# Fitting a helical minibinder to cyanate hydratase

The site on this Bacteroidota cyanate hydratase posed a problem of mixed chemistry. Aromatic and aliphatic side chains lay among serines, charged groups and exposed backbone. A binder had to cover the greasy parts while finding partners for the polar groups it shielded from water.

Target sequence: MEKKSLIEQIKAGKKAKGVTYTDLAKAIGASEVWTVHALLRQATLSQPDANKIGEMLGLSSEIIEELQTIPTKGHDDSGTPLDPTLYRLQEMMQSFGPAIKLLINEKFGDGAMSGISFHMDVERLESTDGPHVKLTMTGKYLSFNKF

Starting minibinder, 93 residues: GETFEAAMRRLKRGEITSEQSFQFVQRKVERAQAEEGNYTAEEIVDILEGAEHALLLILYVDEGLSDDLRARILALIRFAIDYASAVQRRAAQ

Predicted complex (target, then binder):
């Protein structure tokens, strides 16, 4: 099944059932960003997660099975820096950007986060399997519907 | 002078072009910079955020922007962000 057709059917199911991406993420116990990312066919859902999402959206068994397959990931690494840390940050935005955009638009309407009234934190979190990087970005929303 | 809000309403209605909107924003930013001493740091930052907002709206409403105009819009956004940061750092000292 083509990725575009699958994504459109998920969106139609969301509209028909009045279900948000946040509801779906909560139902499978995953982060909002990762959940949307997987539904954009950039990650693989487990069988229990795909079944739960399929139940909530009224999806066919064909779509539920497709969500469990390994997708062909799409990103553009033209002009990508050779630095691995920057490469990984750029690649994450290339990969997850569409999911982030859909969530921002759902929660706030059309607009963009300010780069001026904006805060970013980088934190080291200790964990039993090694340190983790925490990136926090908080910014004022500049609505396009204001005009 | 015309406000960013009024200019952007005209842009959305198709009453002015994207190039005209860009030049309007650019002139307001340049004037604020030239007359910086007449403003508080907070007032300068507010002007720059208004400019950022307007420039982002141009990118949103005009899917047919030339590569040249798009590049100039992105450059002015970068400038507004960097300049606002510098103004805020000076005010914090």
């Amino acid at each position: 099944m083509e990725k575009k057709s699958l994504i459109e059917q998920i969106k139609a199911g969301k509209k028909a059932k009045g279900v948000t991406y946040t509801d779906l993420a909560k139902a499978i116990g995953a982060s909002e960003v990762w959940t949307v990312h997987a539904l954009l066919r950039q990650a693989t859902l487990s069988q229990p997660d795909a079944n739960k999402i399929g139940e909530m959206l009224g999806l066919s068994s064909e779509i539920i099975e497709e969500l469990q397959t390994i997708p062909t990931k799409g990103h553009d690494d033209s002009g990508t820096p050779l630095d691995p840390t920057l490469y990984r940050l750029q690649e994450m935005m290339q990969s997850f950007g569409p999911a982030i955009k859909l969530l921002i638009n759902e929660k706030f309407g059309d607009g963009a986060m300010s780069g001026i009234s904006f805060h970013m934190d980088v934190e080291r979190l200790e964990s039993t399997d090694g340190p983790h990087v925490k990136l926090t970005m908080t910014g004022k929303y500049l609505s396009f519907n204001k005009f | 002078g015309e406000t960013f809000e009024a200019a952007m309403r005209r842009l959305k209605r198709g009453e002015i072009t994207s190039e005209q909107s860009f030049q309007f924003v650019q002139r307001k930013v340049e004037r604020a910079q030239a007359e910086e001493g007449n403003y508080t740091a907070e007032e300068i930052v507010d002007i720059l955020e208004g400019a950022e907002h307007a420039l982002l709206l141009i990118l949103y409403v005009d899917e047919g922007l030339s590569d040249d105009l798009r590049a100039r819009i992105l450059a002015l956004i970068r400038f507004a962000i960097d300049y606002a940061s510098a103004v805020q750092r000076r005010a914090a000292q």

All structures and effects on binding described here were computed by structure prediction, and none was measured. Each variant was built from the working design, meaning the best so far, and compared with it.

## The target's C-terminal phenylalanines

The first replacement was L57Y, in binder helix 3, where the leucine rested against target F144 and F147. It was predicted to be advantageous and entered the working design. Tyrosine kept the same partners, probably offering them a broader aromatic surface. Nearby, binder H53 reached target F144, binder R9 gained a hydrogen bond to the target's K146 backbone, and binder K12 shifted its backbone bond from target F144 to F147.

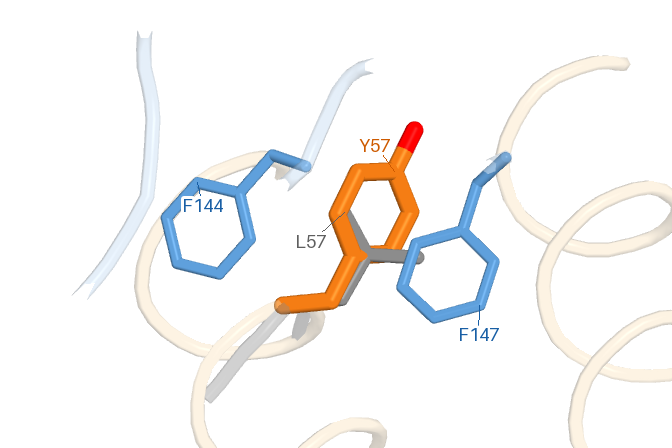
L57Y beside target F144 and F147, with the old binder laid onto the new pose, the old side chain gray, the new one orange and target residues blue. Each close-up shows one of several predicted models, with close polar atoms joined by dashes; the discussion ignores those that don't recur across predictions.

The next variant paired Y57H, at that same aromatic contact, with Q88A in helix 4, where glutamine only grazed target I116. The prediction was that the pair would be damaging. Histidine still met both phenylalanines, while alanine made no lasting contact. A smaller, more polar ring may have suited this patch less well, though neither replacement was tested alone.

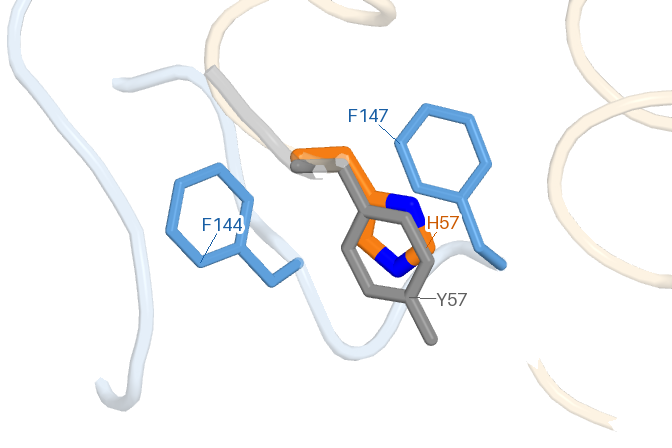
Y57H with target F144 and F147.

## Around target K73 and the S114–S117 stretch

In binder helix 4, D82Q removed an aspartate that formed a salt bridge with target K73. This was predicted to be tolerated, but without a gain it was not kept. Glutamine bonded to the backbone of target Q42 and touched P71, and binder A86 reached target T44. These gains may have offset the loss of the bridge and of contacts from binder R89 and Q93.

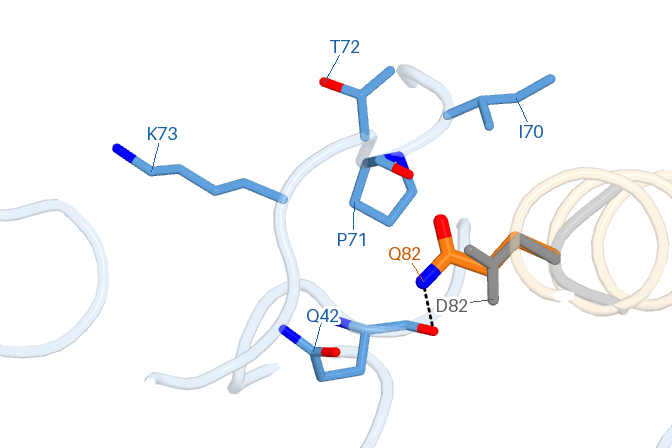
D82Q with target Q42, P71 and K73.

E52S shortened a helix 3 glutamate that hydrogen-bonded to target S114 and the G115 backbone while lying against I116 and L142. The variant was predicted to be severely damaging. Serine merely brushed target I116. Although polar, it was probably too short either to reach the hydrogen-bond partners or to cover the hydrophobic surface.

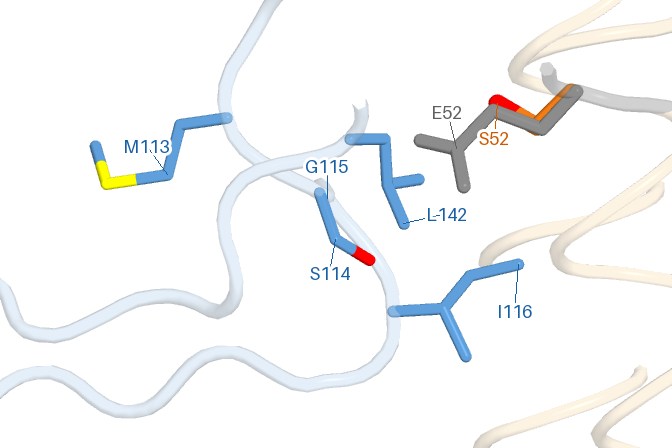
E52S with target S114, G115, I116 and L142.

Binder R78, in helix 4, hydrogen-bonded to target Q42 and lay along K73. Its replacement, R78W, was predicted to be advantageous and was carried forward. Tryptophan gave up the hydrogen bond but stayed against the lysine, while binder D82 left target K73 to bond with the side chain and backbone of target T44. A broad ring plausibly suited the lysine's hydrocarbon stem, and it also removed a positive charge from beside another.

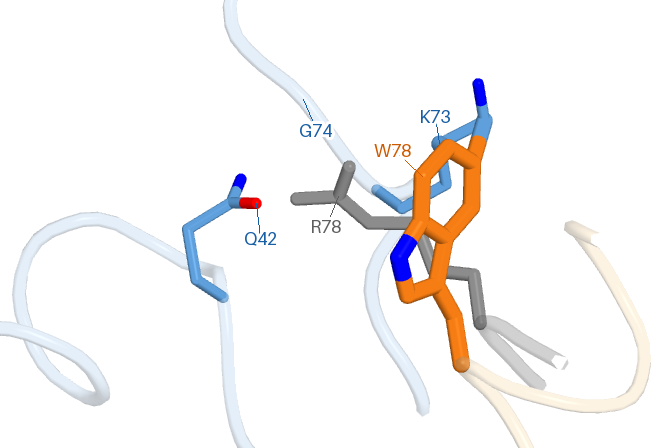
R78W with target Q42, K73 and G74.

M8H and E49A came together. Binder M8, in helix 1, touched target F147. Binder E49, in helix 3, bonded to target S114 and S117, rested against L142 and formed a salt bridge with K140. Together the replacements were predicted to be highly damaging. H8 still touched target F147, but A49 only skimmed I116, and binder R9 lost its hold on the target's tail. Losing the glutamate's network was the likelier cause, although the histidine may have contributed.

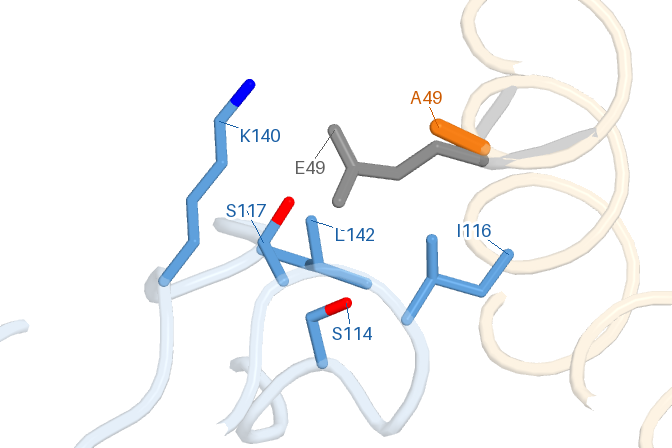
E49A with target S114, I116, S117, K140 and L142.

Another variant combined L48H, at a binder leucine with only marginal contact to target I116, and S85A, at a helix 4 serine hydrogen-bonded to target W34. It was predicted to be damaging. H48 remained peripheral, and A85 hardly met the tryptophan. Binder D82 regained its salt bridge with target K73, but this apparently did not compensate. The missing hydroxyl offered one explanation, which could not be separated from the effect of L48H.

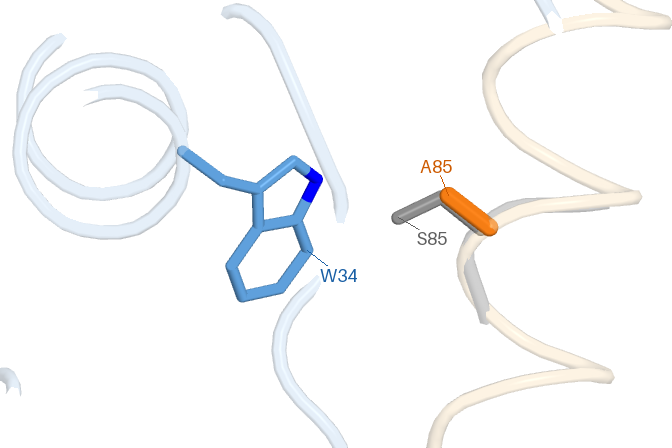
S85A with target W34.

## The polar partners of helix 3

Y60F removed just the hydroxyl of a binder tyrosine that hydrogen-bonded to target D110 and lay against D110 and F144. This small change was predicted to be severely damaging. Phenylalanine lost the aspartate and scarcely touched target F144. The position seemed to need a polar group able to engage D110, which a bare ring could not supply.

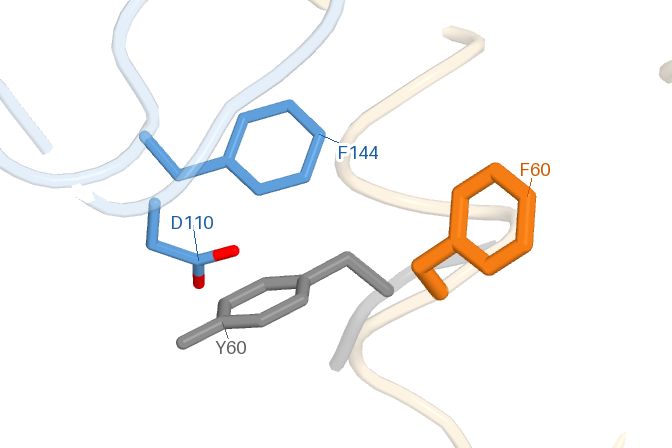
Y60F with target D110 and F144.

E49F was tried with H53E. Binder E49 held its network with target S114, S117 and K140, while binder H53 bonded to the target's S143 backbone and touched L142, F144, K146 and F147. The combination was predicted to be damaging. F49 settled against target I116 and S117 without polar bonds. E53 gained a salt bridge with target K146 but lost the backbone bond and the F144 contact. The new contacts probably failed to repay the lost bonds.

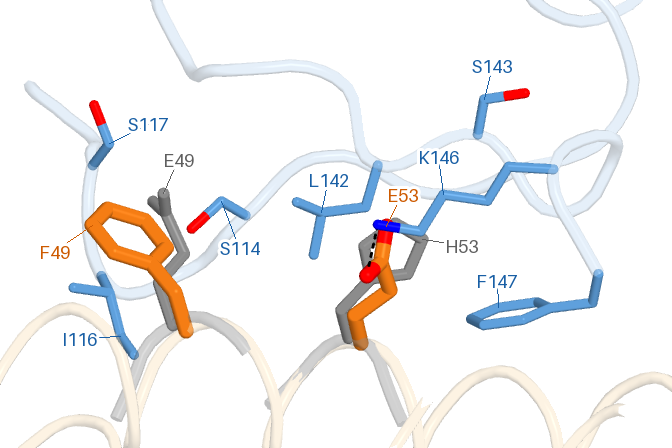
H53E and E49F with target S114, I116, S117, L142, S143, K146 and F147.

E52M replaced the binder glutamate bonded to target S114 and G115 with a nonpolar chain of similar length. It was predicted to be damaging, though less so than serine had been. Methionine lay against target S114, G115 and I116, but made no hydrogen bonds and lost L142. Taken together, the two variants suggested that both reach and a polar tip mattered here.

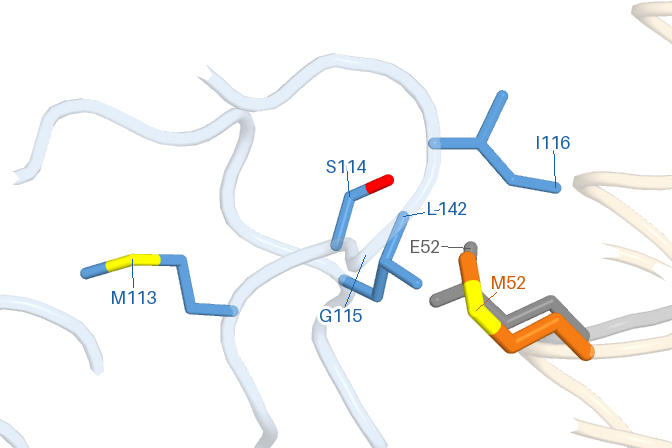
E52M with target S114, G115, I116 and L142.

## Helix 4 and its neighbors in helix 3

Binder I81 sat against target G115 and I116. Replacing it with methionine, I81M, was predicted to be damaging. The position kept both partners, yet binder E49 lost its bonds to target S114 and the S117 backbone. Trading a branched side chain for a longer, flexible one may have disturbed the fit next door.

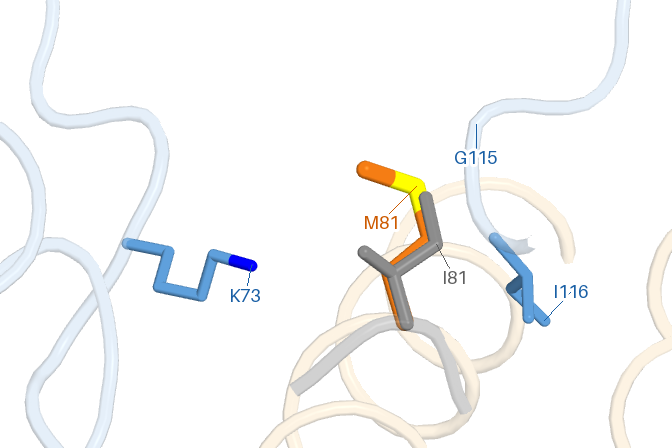
I81M with target K73, G115 and I116.

H53Q and W78S changed the binder histidine nestled along target L142 to F147 and the tryptophan covering target K73. The pair was predicted to be damaging. Q53 kept the bond to the target's S143 backbone and added one to K146, but lost F144. S78 had little contact with target K73, and binder D82 lost its bond to the target's T44 side chain. Either replacement could have been responsible.

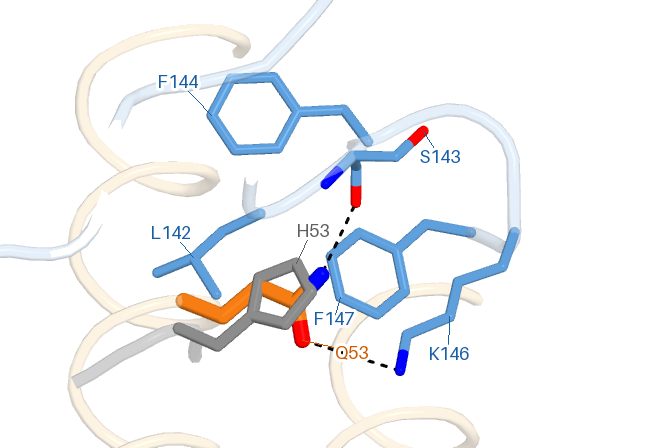
H53Q with target L142, S143, F144, K146 and F147.

R89Q and Q93E altered the binder's C-terminal end. R89 bonded to the backbone of target I28 and G29, leaned on W34 and formed a salt bridge with target D49. Q93 bonded to target S46 and D49 and touched P48. This variant was predicted to be damaging. Q89 kept W34 and hydrogen-bonded to D49, but lost the bridge and backbone bonds, while E93 kept only S46 and P48. Removing a positive charge and adding a negative one probably suited the target's aspartate poorly.

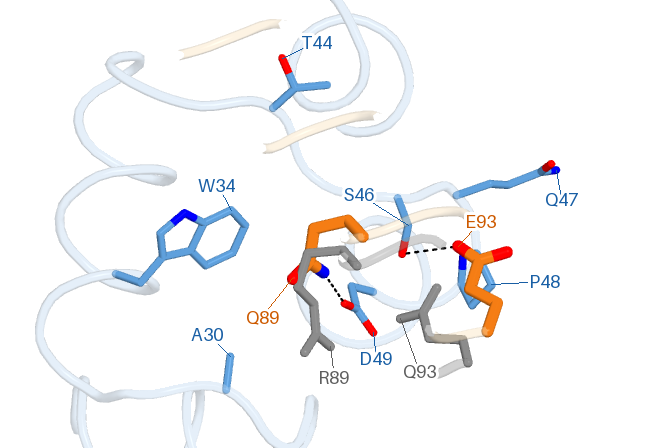
R89Q and Q93E with target W34, S46, P48 and D49.

H53N, on its own, replaced the binder histidine bonded to the target's S143 backbone and tucked among L142, F144, K146 and F147. It was predicted to be tolerated, and the working design kept histidine. Asparagine preserved the backbone bond and the L142 and F147 contacts, and added a hydrogen bond to K146. The ring therefore seemed dispensable. Since glutamine had made the same contacts, suspicion for that earlier pair shifted toward W78S.

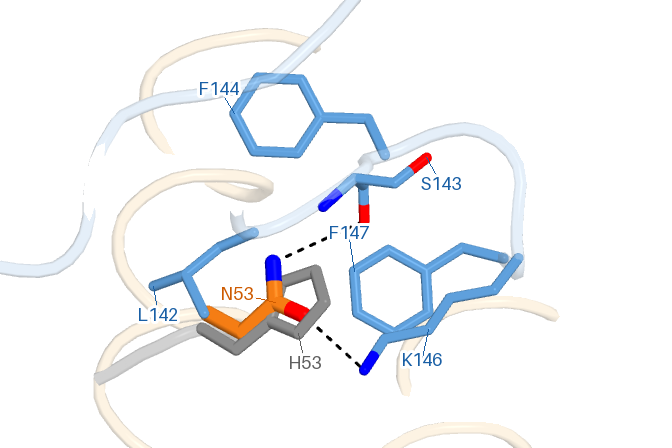
H53N with target L142, S143, F144, K146 and F147.

W78E put an acid in place of the binder tryptophan lying against target K73. The prediction classed it as damaging. Glutamate formed no salt bridge and hardly reached the lysine, and binder E49 lost its bonds to target S114 and the S117 backbone. Broad surface contact appeared to matter more here than opposite charge.

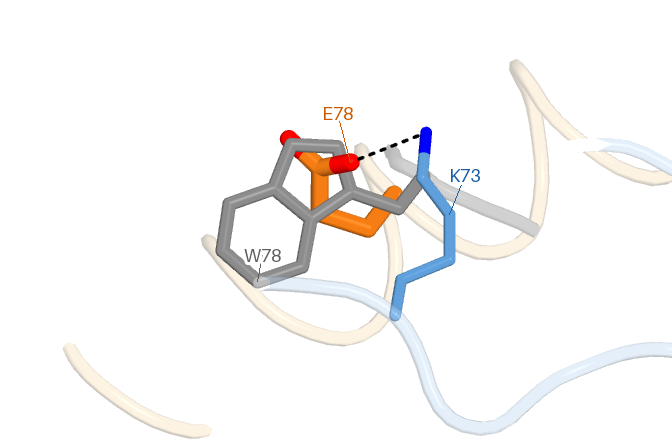
W78E with target K73.

Y60K was combined with A80L. Binder Y60 bonded to target D110 and touched F144, whereas A80, in helix 4, only grazed target I116. The pair was predicted to be advantageous and became the working design. K60 formed a salt bridge with D110 and kept the F144 contact, despite lying near the like charge of target K101. L80 remained marginal, and binder I81 lost touch with target I116. Engaging the aspartate was a plausible source of the gain, consistent with Y60F, but A80L may have shared the credit.

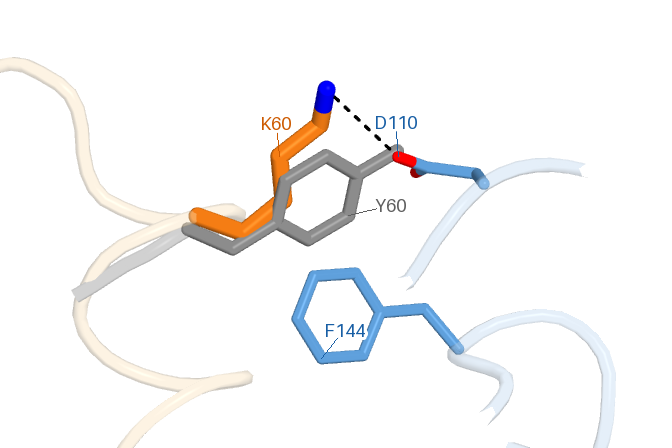
Y60K with target D110 and F144.

## The interface as a whole

The best design carried L57Y, Y60K, R78W and A80L. Its interface was confidently modelled, and it was predicted to be far better than the starting binder.

Final sequence: GETFEAAMRRLKRGEITSEQSFQFVQRKVERAQAEEGNYTAEEIVDILEGAEHALLYILKVDEGLSDDLRARILALIWFLIDYASAVQRRAAQ

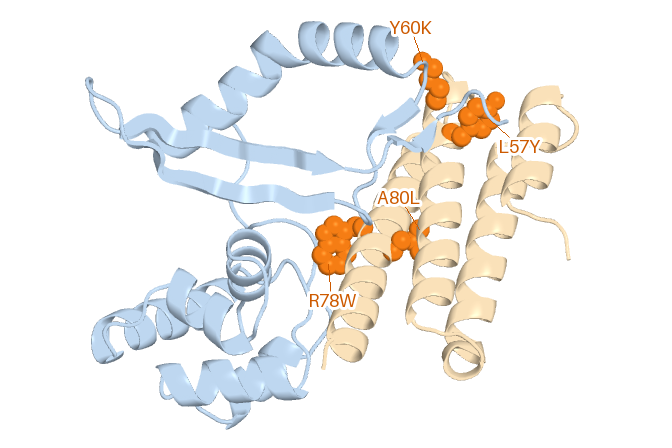
The whole final complex, with the target pale blue, the binder pale orange and side chains that differ from the start as orange spheres.

The predictions favored a helix 3 that combined polar anchors with hydrophobic cover. Glutamates at binder positions 49 and 52 served the target's S114–S117 stretch and K140. Position 53 accepted histidine or asparagine for bonding to the target's S143 backbone, and tyrosine at 57 covered target F144 and F147 alongside helix 1. Position 60 favored a donor for target D110, either tyrosine or lysine, with lysine tested only alongside L80.

In helix 4, the predictions favored tryptophan at 78 against target K73 and isoleucine at 81 beside target G115. Evidence from paired replacements also supported keeping S85 for target W34, and R89 and Q93 near target D49. The changes to avoid were short or nonpolar side chains at binder positions 49 and 52, a bare phenyl ring at 60, a small or acidic residue at 78, and a shift toward negative charge at the binder's C-terminal end.